# Nanobody edits against a glutamine amidotransferase domain-containing protein

The target was a glutamine amidotransferase domain-containing protein from Candidatus Rokubacteria bacterium.

Target sequence, possibly a single domain: MDKICILDMGSQYTHLIARRIREHGVYSEILPNNISIDELKRHKPIGIILSGGPSSVYEEKSPQLTEDFFTYTKKEKIPVLGICYGLHLIIHQ

Starting nanobody, numbered sequentially: QVKLQESGGGLVQPGESLTLSCAVSVRLLGLLAYGWYRQAPGKQREMVASIILGVLIVYLDSVKGRFTVSRDNTKNTVKLQMNSLKPEDTAIYYCNAWRIEDSSFGLYWGQGTQVTVSS

Co-folded model of the target and the binder:
Amino acid sequence: MDKICILDMGSQYTHLIARRIREHGVYSEILPNNISIDELKRHKPIGIILSGGPSSVYEEKSPQLTEDFFTYTKKEKIPVLGICYGLHLIIHQ
Amino acid sequence: QVKLQESGGGLVQPGESLTLSCAVSVRLLGLLAYGWYRQAPGKQREMVASIILGVLIVYLDSVKGRFTVSRDNTKNTVKLQMNSLKPEDTAIYYCNAWRIEDSSFGLYWGQGTQVTVSS
């Protein structure tokens, strides 16, 4: 079953994104930003969305990704789309 | 703003082929999803083919095996190859894109191009 995982990085649009993907007939699941890589692998995602909001990397309590996240996605060749703060994390990793 | 411009529609006979093309004003790699919808007279608009995250392709069941969506990330174009056309494929075909930015969620449509398959 093809699944797109959405990591909730604080975007007010996270649930809207999940709903829109489901309207295309694609299964999606919202997961916490700090999900372990072992747990993320169990979801077997074909794509990952980093759903970032107005928080910035400079805010003290901004959401962060698990340390080996990009190592995992690059090794498995999983496409990652960053939105807002999520795009910033991709660029600054 | 994302601007979408369709071309390639026309009048054809059953069994013939058409290629629709859509020029997109932004890079395709930054879009959550893009592709083609259609609307026949008196019916609701329906998804025909979509590319999601650049890798997942979804088709309307009735066009599987006959239609192929593709894209060119260098030219920012999306194409729909329509083979073995049937009268029930008659509709206005719209290029569509989903773009999500910092403070906005955008669903963008082209003007549409008419495809008519005469029996």
């Amino acid at each position: 079953m093809d699944k797109i995982c959405i990591l909730d990085m604080g975007s007010q649009y996270t649930h809207l994104i999940a709903r829109r993907i489901r309207e295309h007939g694609v299964y999606s699941e919202i997961l916490p930003n700090n999900i372990s890589i072992d747990e993320l692998k169990r979801h077997k995602p074909i794509g990952i969305i980093l759903s970032g909001g107005p928080s910035s990397v400079y805010e003290e309590k901004s959401p962060q990704l698990t340390e080996d996240f990009f190592t995992y996605t690059k090794k498995e060749k999983i496409p990652v789309l960053g939105i807002c703060y999520g795009l910033h994390l991709i660029i600054h990793q | 703003q994302v601007k979408l411009q369709e071309s390639g529609g026309g009048l054809v006979q059953p069994g013939e082929s058409l290629t629709l093309s859509c020029a997109v004003s932004v890079r395709l790699l930054g879009l959550l999803a893009y592709g083609w919808y259609r609307q026949a007279p008196g019916k609701q608009r329906e998804m025909v083919a979509s590319i999601i995250l650049g890798v997942l392709i979804v088709y309307l069941d009735s066009v599987k095996g006959r239609f192929t969506v593709s894209r060119d990330n260098t030219k920012n174009t999306v194409k729909l190859q329509m083979n073995s056309l049937k009268p029930e494929d008659t509709a206005i075909y719209y290029c569509n894109a989903w773009r999500i930015e910092d403070s906005s969620f955008g669903l963008y449509w082209g003007q549409g191009t008419q495809v008519t398959v005469s029996s």

All structures and binding effects were computed by a model, and none was measured.

## CDR3 and the area around target H24

The first candidate carried the binder edits I100→V + S104→R, and the predicted effect was neutral. The shorter valine kept target I83 but lost I17, and the arginine found no lasting partner. The starting design remained the template, the best design so far and the base for further edits.

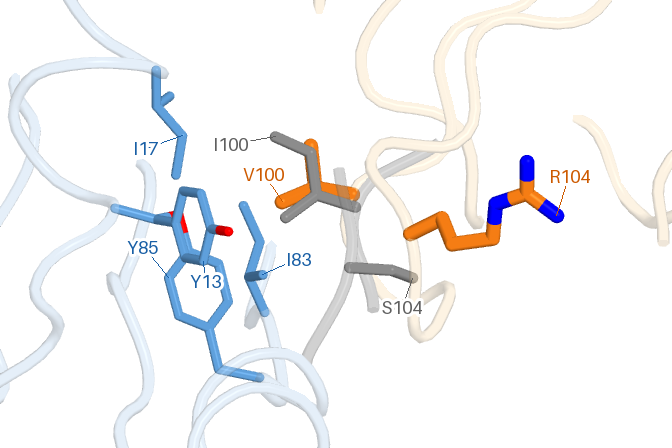
I100→V + S104→R near target Y13, I17 and I83, with old side chains gray, new ones orange and target residues blue. Dashes in these pictures mark polar contacts in a single prediction; the discussion ignores those that don't recur across predictions.

A33→Y + I100→V + D102→A had a positive predicted effect and became the template. Where alanine had made no steady contact, binder Y33 lay against target H24 and hydrogen-bonded to it. Binder A102 kept the contact with target C84, and binder F105 reached target I17. The tyrosine and the removal of a charge beside nonpolar residues were both plausible causes.

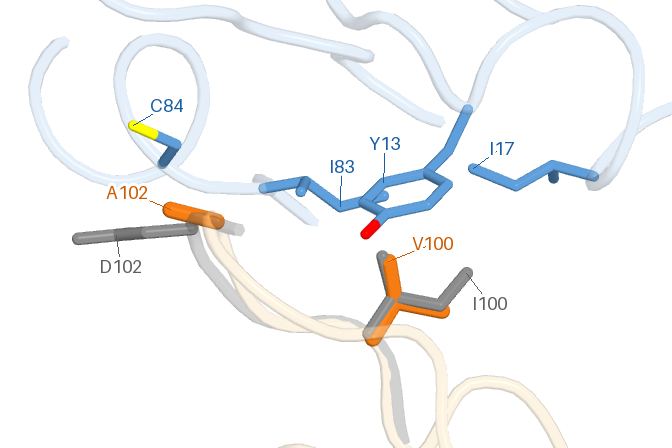
D102→A + I100→V beside target Y13, I17, I83 and C84.

## CDR1, CDR2 and the target's strands

For V55→I + V58→T, the predicted effect was strongly negative. Binder V55 had rested on target P79, while V58 had grazed target H24 and V26. The candidate could not be placed reliably, so crowding at P79 was only a possible explanation.

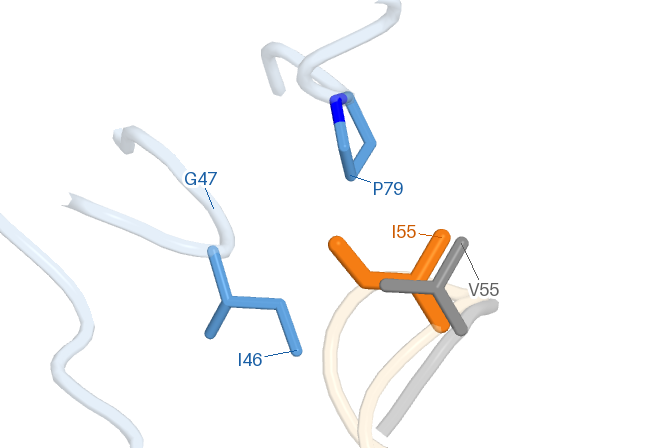
V55→I laid onto the template's pose, with target I46, G47 and P79.

Y33→N + L53→R also had a strongly negative predicted effect and gave no trustworthy structure. It removed the ring facing target H24 and put a charge where leucine had nestled among target I4, G47, I49 and L81. Burying a charge in such an oily patch is usually costly, though either edit could have been responsible.

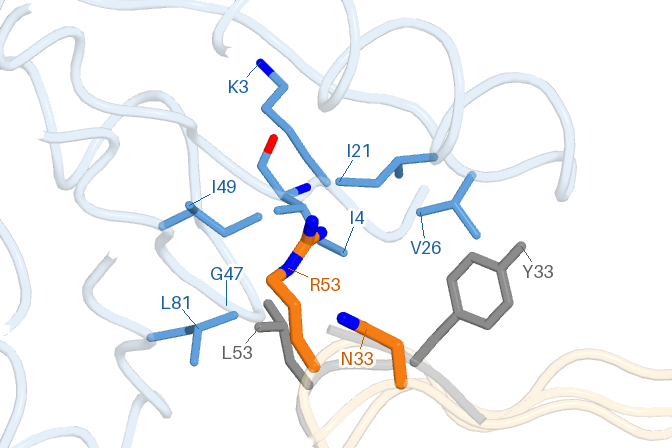
L53→R + Y33→N laid onto the template's pose, with target I4, V26, I49 and L81.

The predicted effect of L32→F + S50→D was strongly negative. In the template, binder L32 had touched target I49 and L81, and binder S50 had hydrogen-bonded to target H24. The added bulk or charge may have fitted poorly, but the new pose was too uncertain to tell.

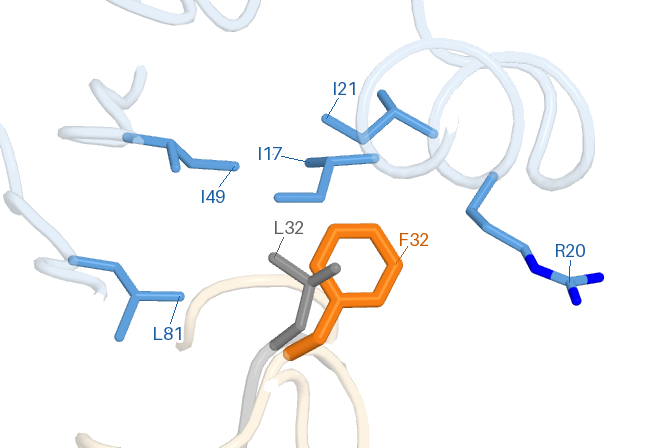
L32→F among target I17, I21, I49 and L81.

L29→I + L53→I was predicted to be neutral, so the template stayed. Binder I53 covered the same strand residues as leucine, and position 29 still only brushed target L81. The patch appeared to accept either aliphatic shape.

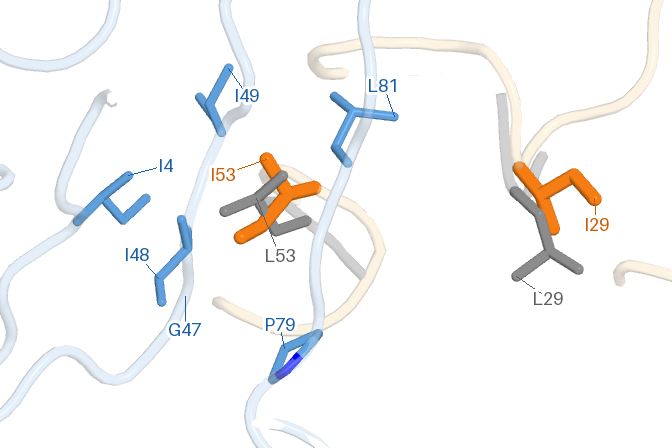
L53→I + L29→I near target I4, I49, P79 and L81.

## CDR3 at target Y13

F105→M had a neutral predicted effect and was not kept. Methionine stayed on target Y13 and traded I17 for L16, suggesting that this binder position did not need an aromatic ring.

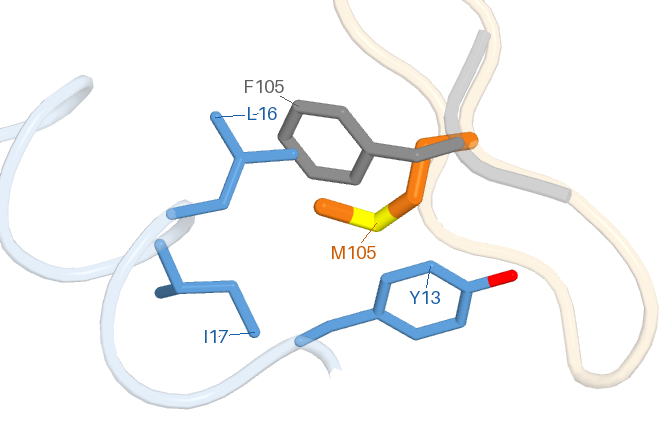
F105→M beside target Y13, L16 and I17.

With E101→T + S103→D, the predicted effect was positive, and both edits entered the template. Binder position 103 kept its backbone hydrogen bond to target Y13, while T101 added only a glancing touch on target I83. These small differences did not explain the gain.

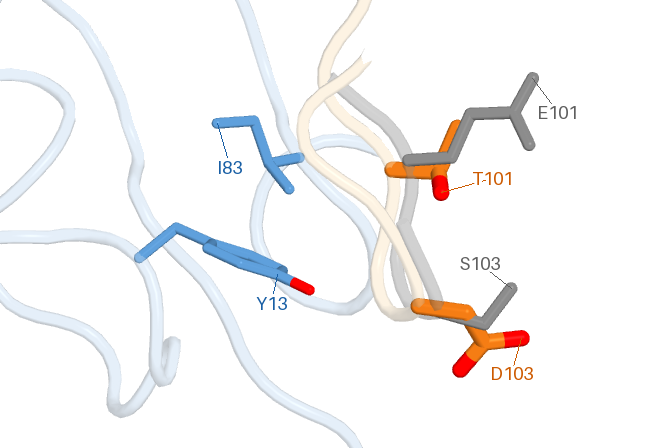
S103→D + E101→T near target Y13 and I83.

## Target R20 and the patch around P79

L56→I + L107→D gave a positive predicted effect and was carried forward. Binder position 56 exchanged target D2 for the nonpolar I4 while keeping V26 and I46. Binder L107 had simply leaned on target R20, whereas aspartate formed a salt bridge with it. Both edits improved the chemical match, and their shares could not be separated.

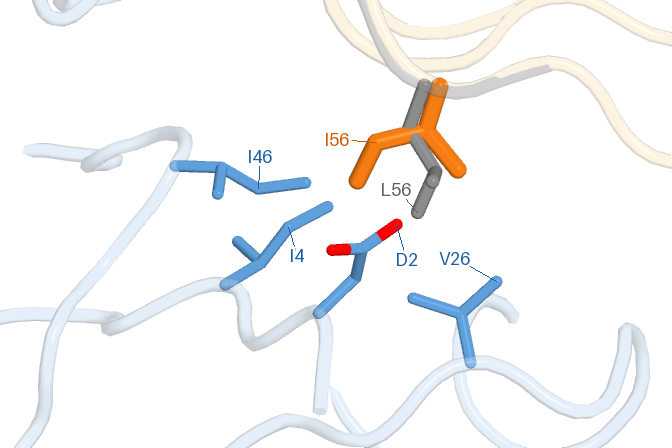
L56→I with target D2, I4, V26 and I46.

L53→Y + A102→G + D103→E was strongly negative in its predicted effect, and no dependable pose emerged. Tyrosine may have been too large for leucine's place on the target strands. Glycine also removed the methyl group that had touched target P54 and C84, and may have loosened a loop that made backbone hydrogen bonds to target Q12 and Y13.

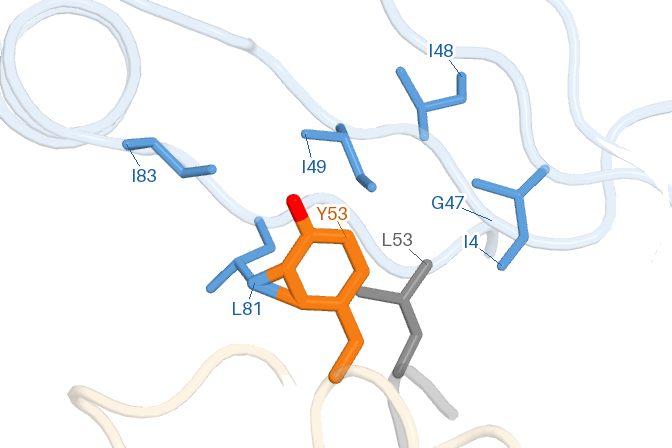
L53→Y against target I4, G47, I49 and L81.

A strongly negative predicted effect followed V55→Y + W98→D + T101→V. Binder Y55 still touched target P79, V101 had no steady contact, and D98 replaced tryptophan's packing with a salt bridge to target R20 and a hydrogen bond to H24. Elsewhere, binder Y33 lost its bond to target H24, and binder L53 lost target I4. The new polar contacts may not have repaid the lost packing.

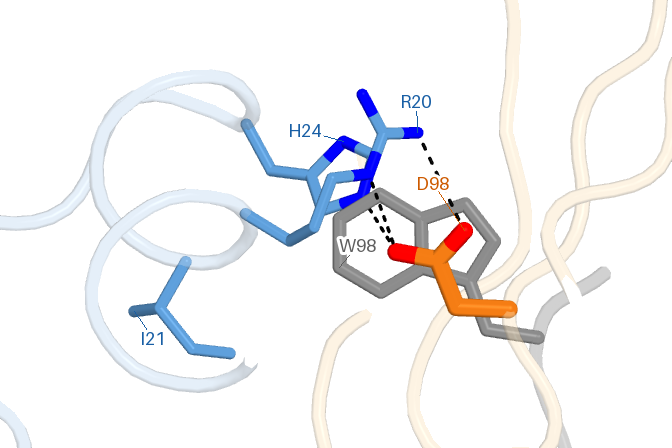
W98→D beside target R20, I21 and H24.

On its own, V55→A had a positive predicted effect and joined the template. Alanine still met target P79, and binder L53 now reached that proline too, although binder I56 lost target V26. The smaller side chain probably let CDR2 settle more snugly.

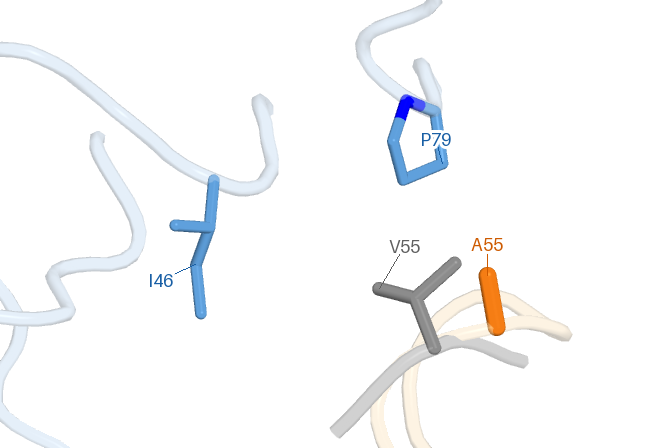
V55→A next to target I46 and P79.

The predicted effect of W98→F was neutral, leaving the template unchanged. Phenylalanine held on to target R20 but not H24, whose hydrogen bonds shifted from binder Y33 and Y37 to binder S50. A smaller aromatic ring seemed sufficient.

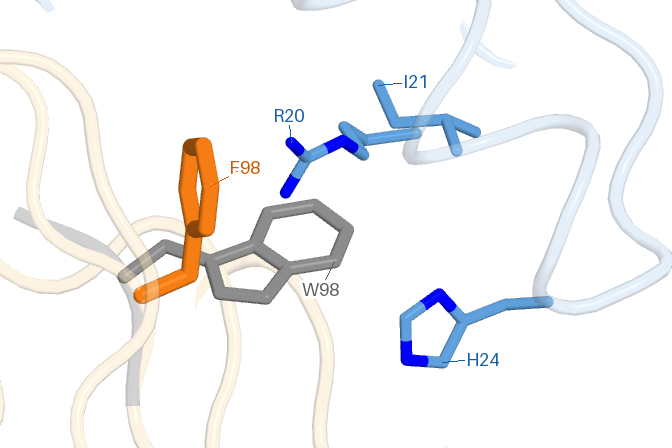
W98→F with target R20, I21 and H24.

L29→K + I56→F had a negative predicted effect. Binder K29, like leucine, hardly reached target L81. Binder F56 kept target I46 but lost I4, and binder L53 and A55 both came off target P79, suggesting that the ring disturbed the fit of CDR2.

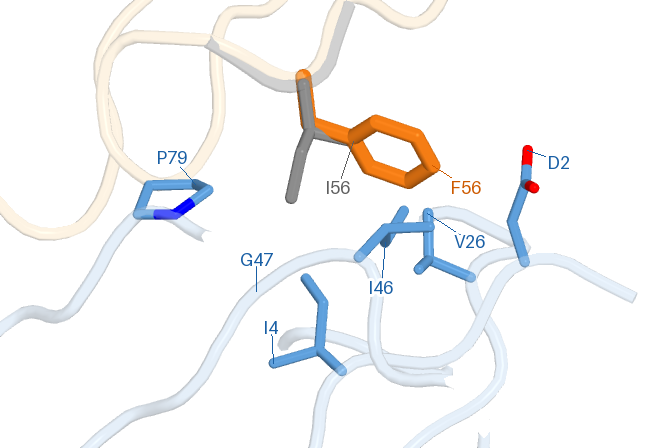
I56→F among target I4, V26, I46 and P79.

## The target helix from L16 to H24

For L32→I + F105→T, the predicted effect was positive, and the candidate became the template. Both side chains touched less than before: binder I32 kept only target L81, and binder T105 only target Y13. However, binder Y33 moved its hydrogen bond from target H24 to R20, while binder S50 and I52 engaged H24. The benefit may have come from this rearrangement.

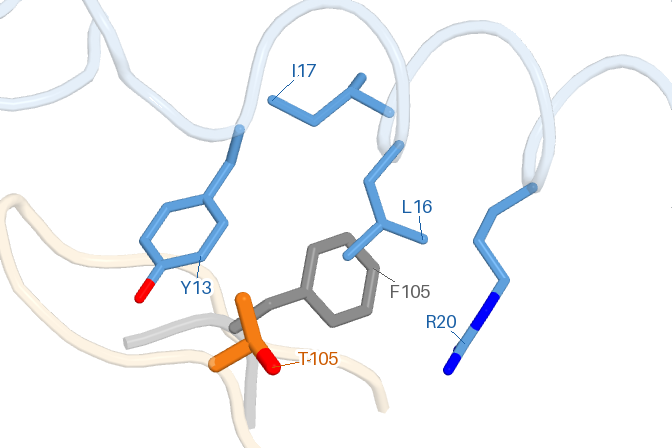
F105→T near target Y13, L16, I17 and R20.

D107→G produced a negative predicted effect. Glycine gave up the salt bridge to target R20, and binder L53 slipped off target P79. As a lone edit, it supported the value of aspartate here, though added backbone flexibility could also have mattered.

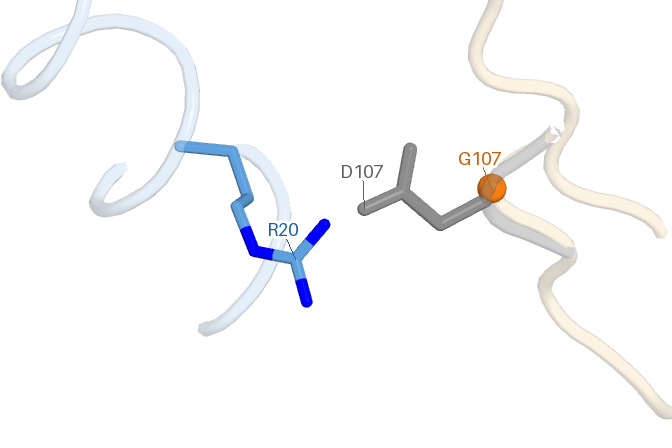
D107→G opposite target R20.

S50→H + V100→M had a strongly negative predicted effect. Histidine pressed against target H24 without serine's hydrogen bond. Methionine touched target Y13, I17 and I83 as valine had, but binder A102 and S104 lost their backbone hydrogen bonds to target Q12 and Y13. Either larger side chain could have shifted the fit.

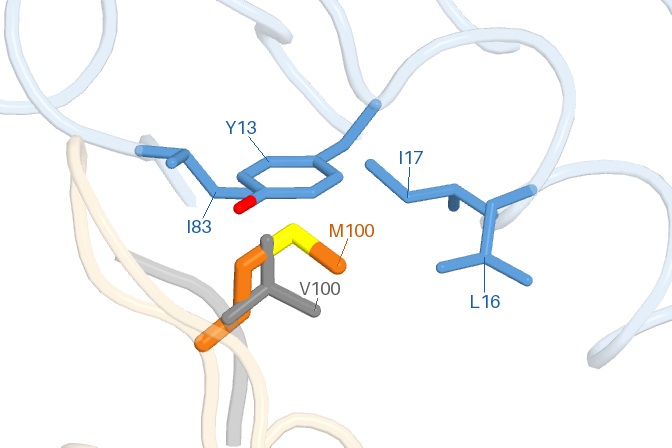
V100→M among target Y13, L16, I17 and I83.

L29→S + W98→F came out neutral in the prediction and was not adopted. Binder position 29 stayed at the fringe of target L81, and phenylalanine matched tryptophan's contacts with target L16, I17 and R20. Backbone bonds from binder A102 and S104 were lost again, perhaps offset by gains such as a hydrogen bond from binder Y37 to target H24.

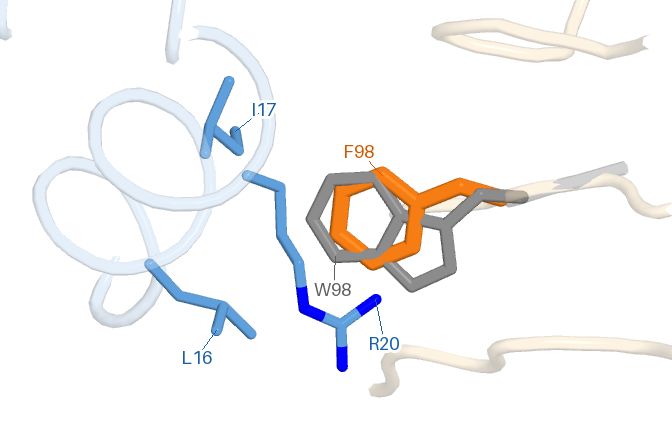
W98→F beside target L16, I17 and R20.

## The whole interface

The best design was the template established by L32→I + F105→T. It also carried A33→Y + V55→A + L56→I + I100→V + E101→T + D102→A + S103→D + L107→D. Relative to the start, the predicted effect was strongly positive, and the interface was modelled with confidence.

Final sequence: QVKLQESGGGLVQPGESLTLSCAVSVRLLGLIYYGWYRQAPGKQREMVASIILGAIIVYLDSVKGRFTVSRDNTKNTVKLQMNSLKPEDTAIYYCNAWRVTADSTGDYWGQGTQVTVSS

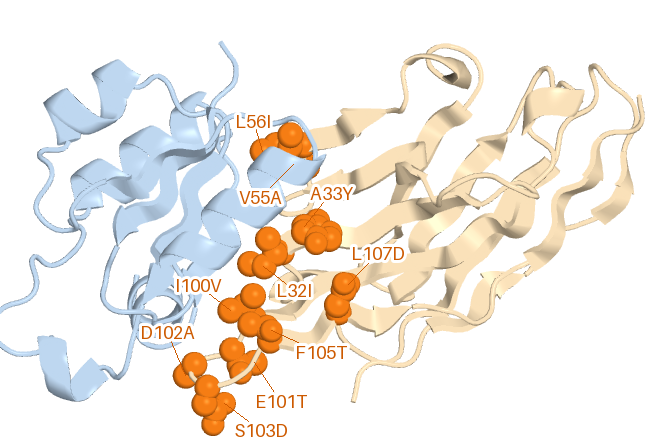
The final complex, with the target pale blue, the binder pale orange and side chains that differ from the start as orange spheres.

On the target's hydrophobic patch of I4, I46, I49, P79 and L81, the predictions favored aliphatic binder residues: leucine or isoleucine at 53, isoleucine at 32 and 56, and a small alanine at 55. Along target R20 and H24, they favored a binder with tyrosine at 33, a hydrogen-bonding serine at 50, isoleucine at 52, an aromatic ring at 98 and a salt-bridging aspartate at 107. Near target Q12, Y13, I83 and C84, they favored compact binder residues (V100, A102 and T105) in a loop held by backbone hydrogen bonds.

The predictions argued against removing the binder's acid at 107. They also disfavored candidates with aromatic rings at 32, 53, 55 or 56, a charge at 50, 53 or 98, asparagine at 33, histidine at 50 or methionine at 100, although those edits were only seen in combination with others.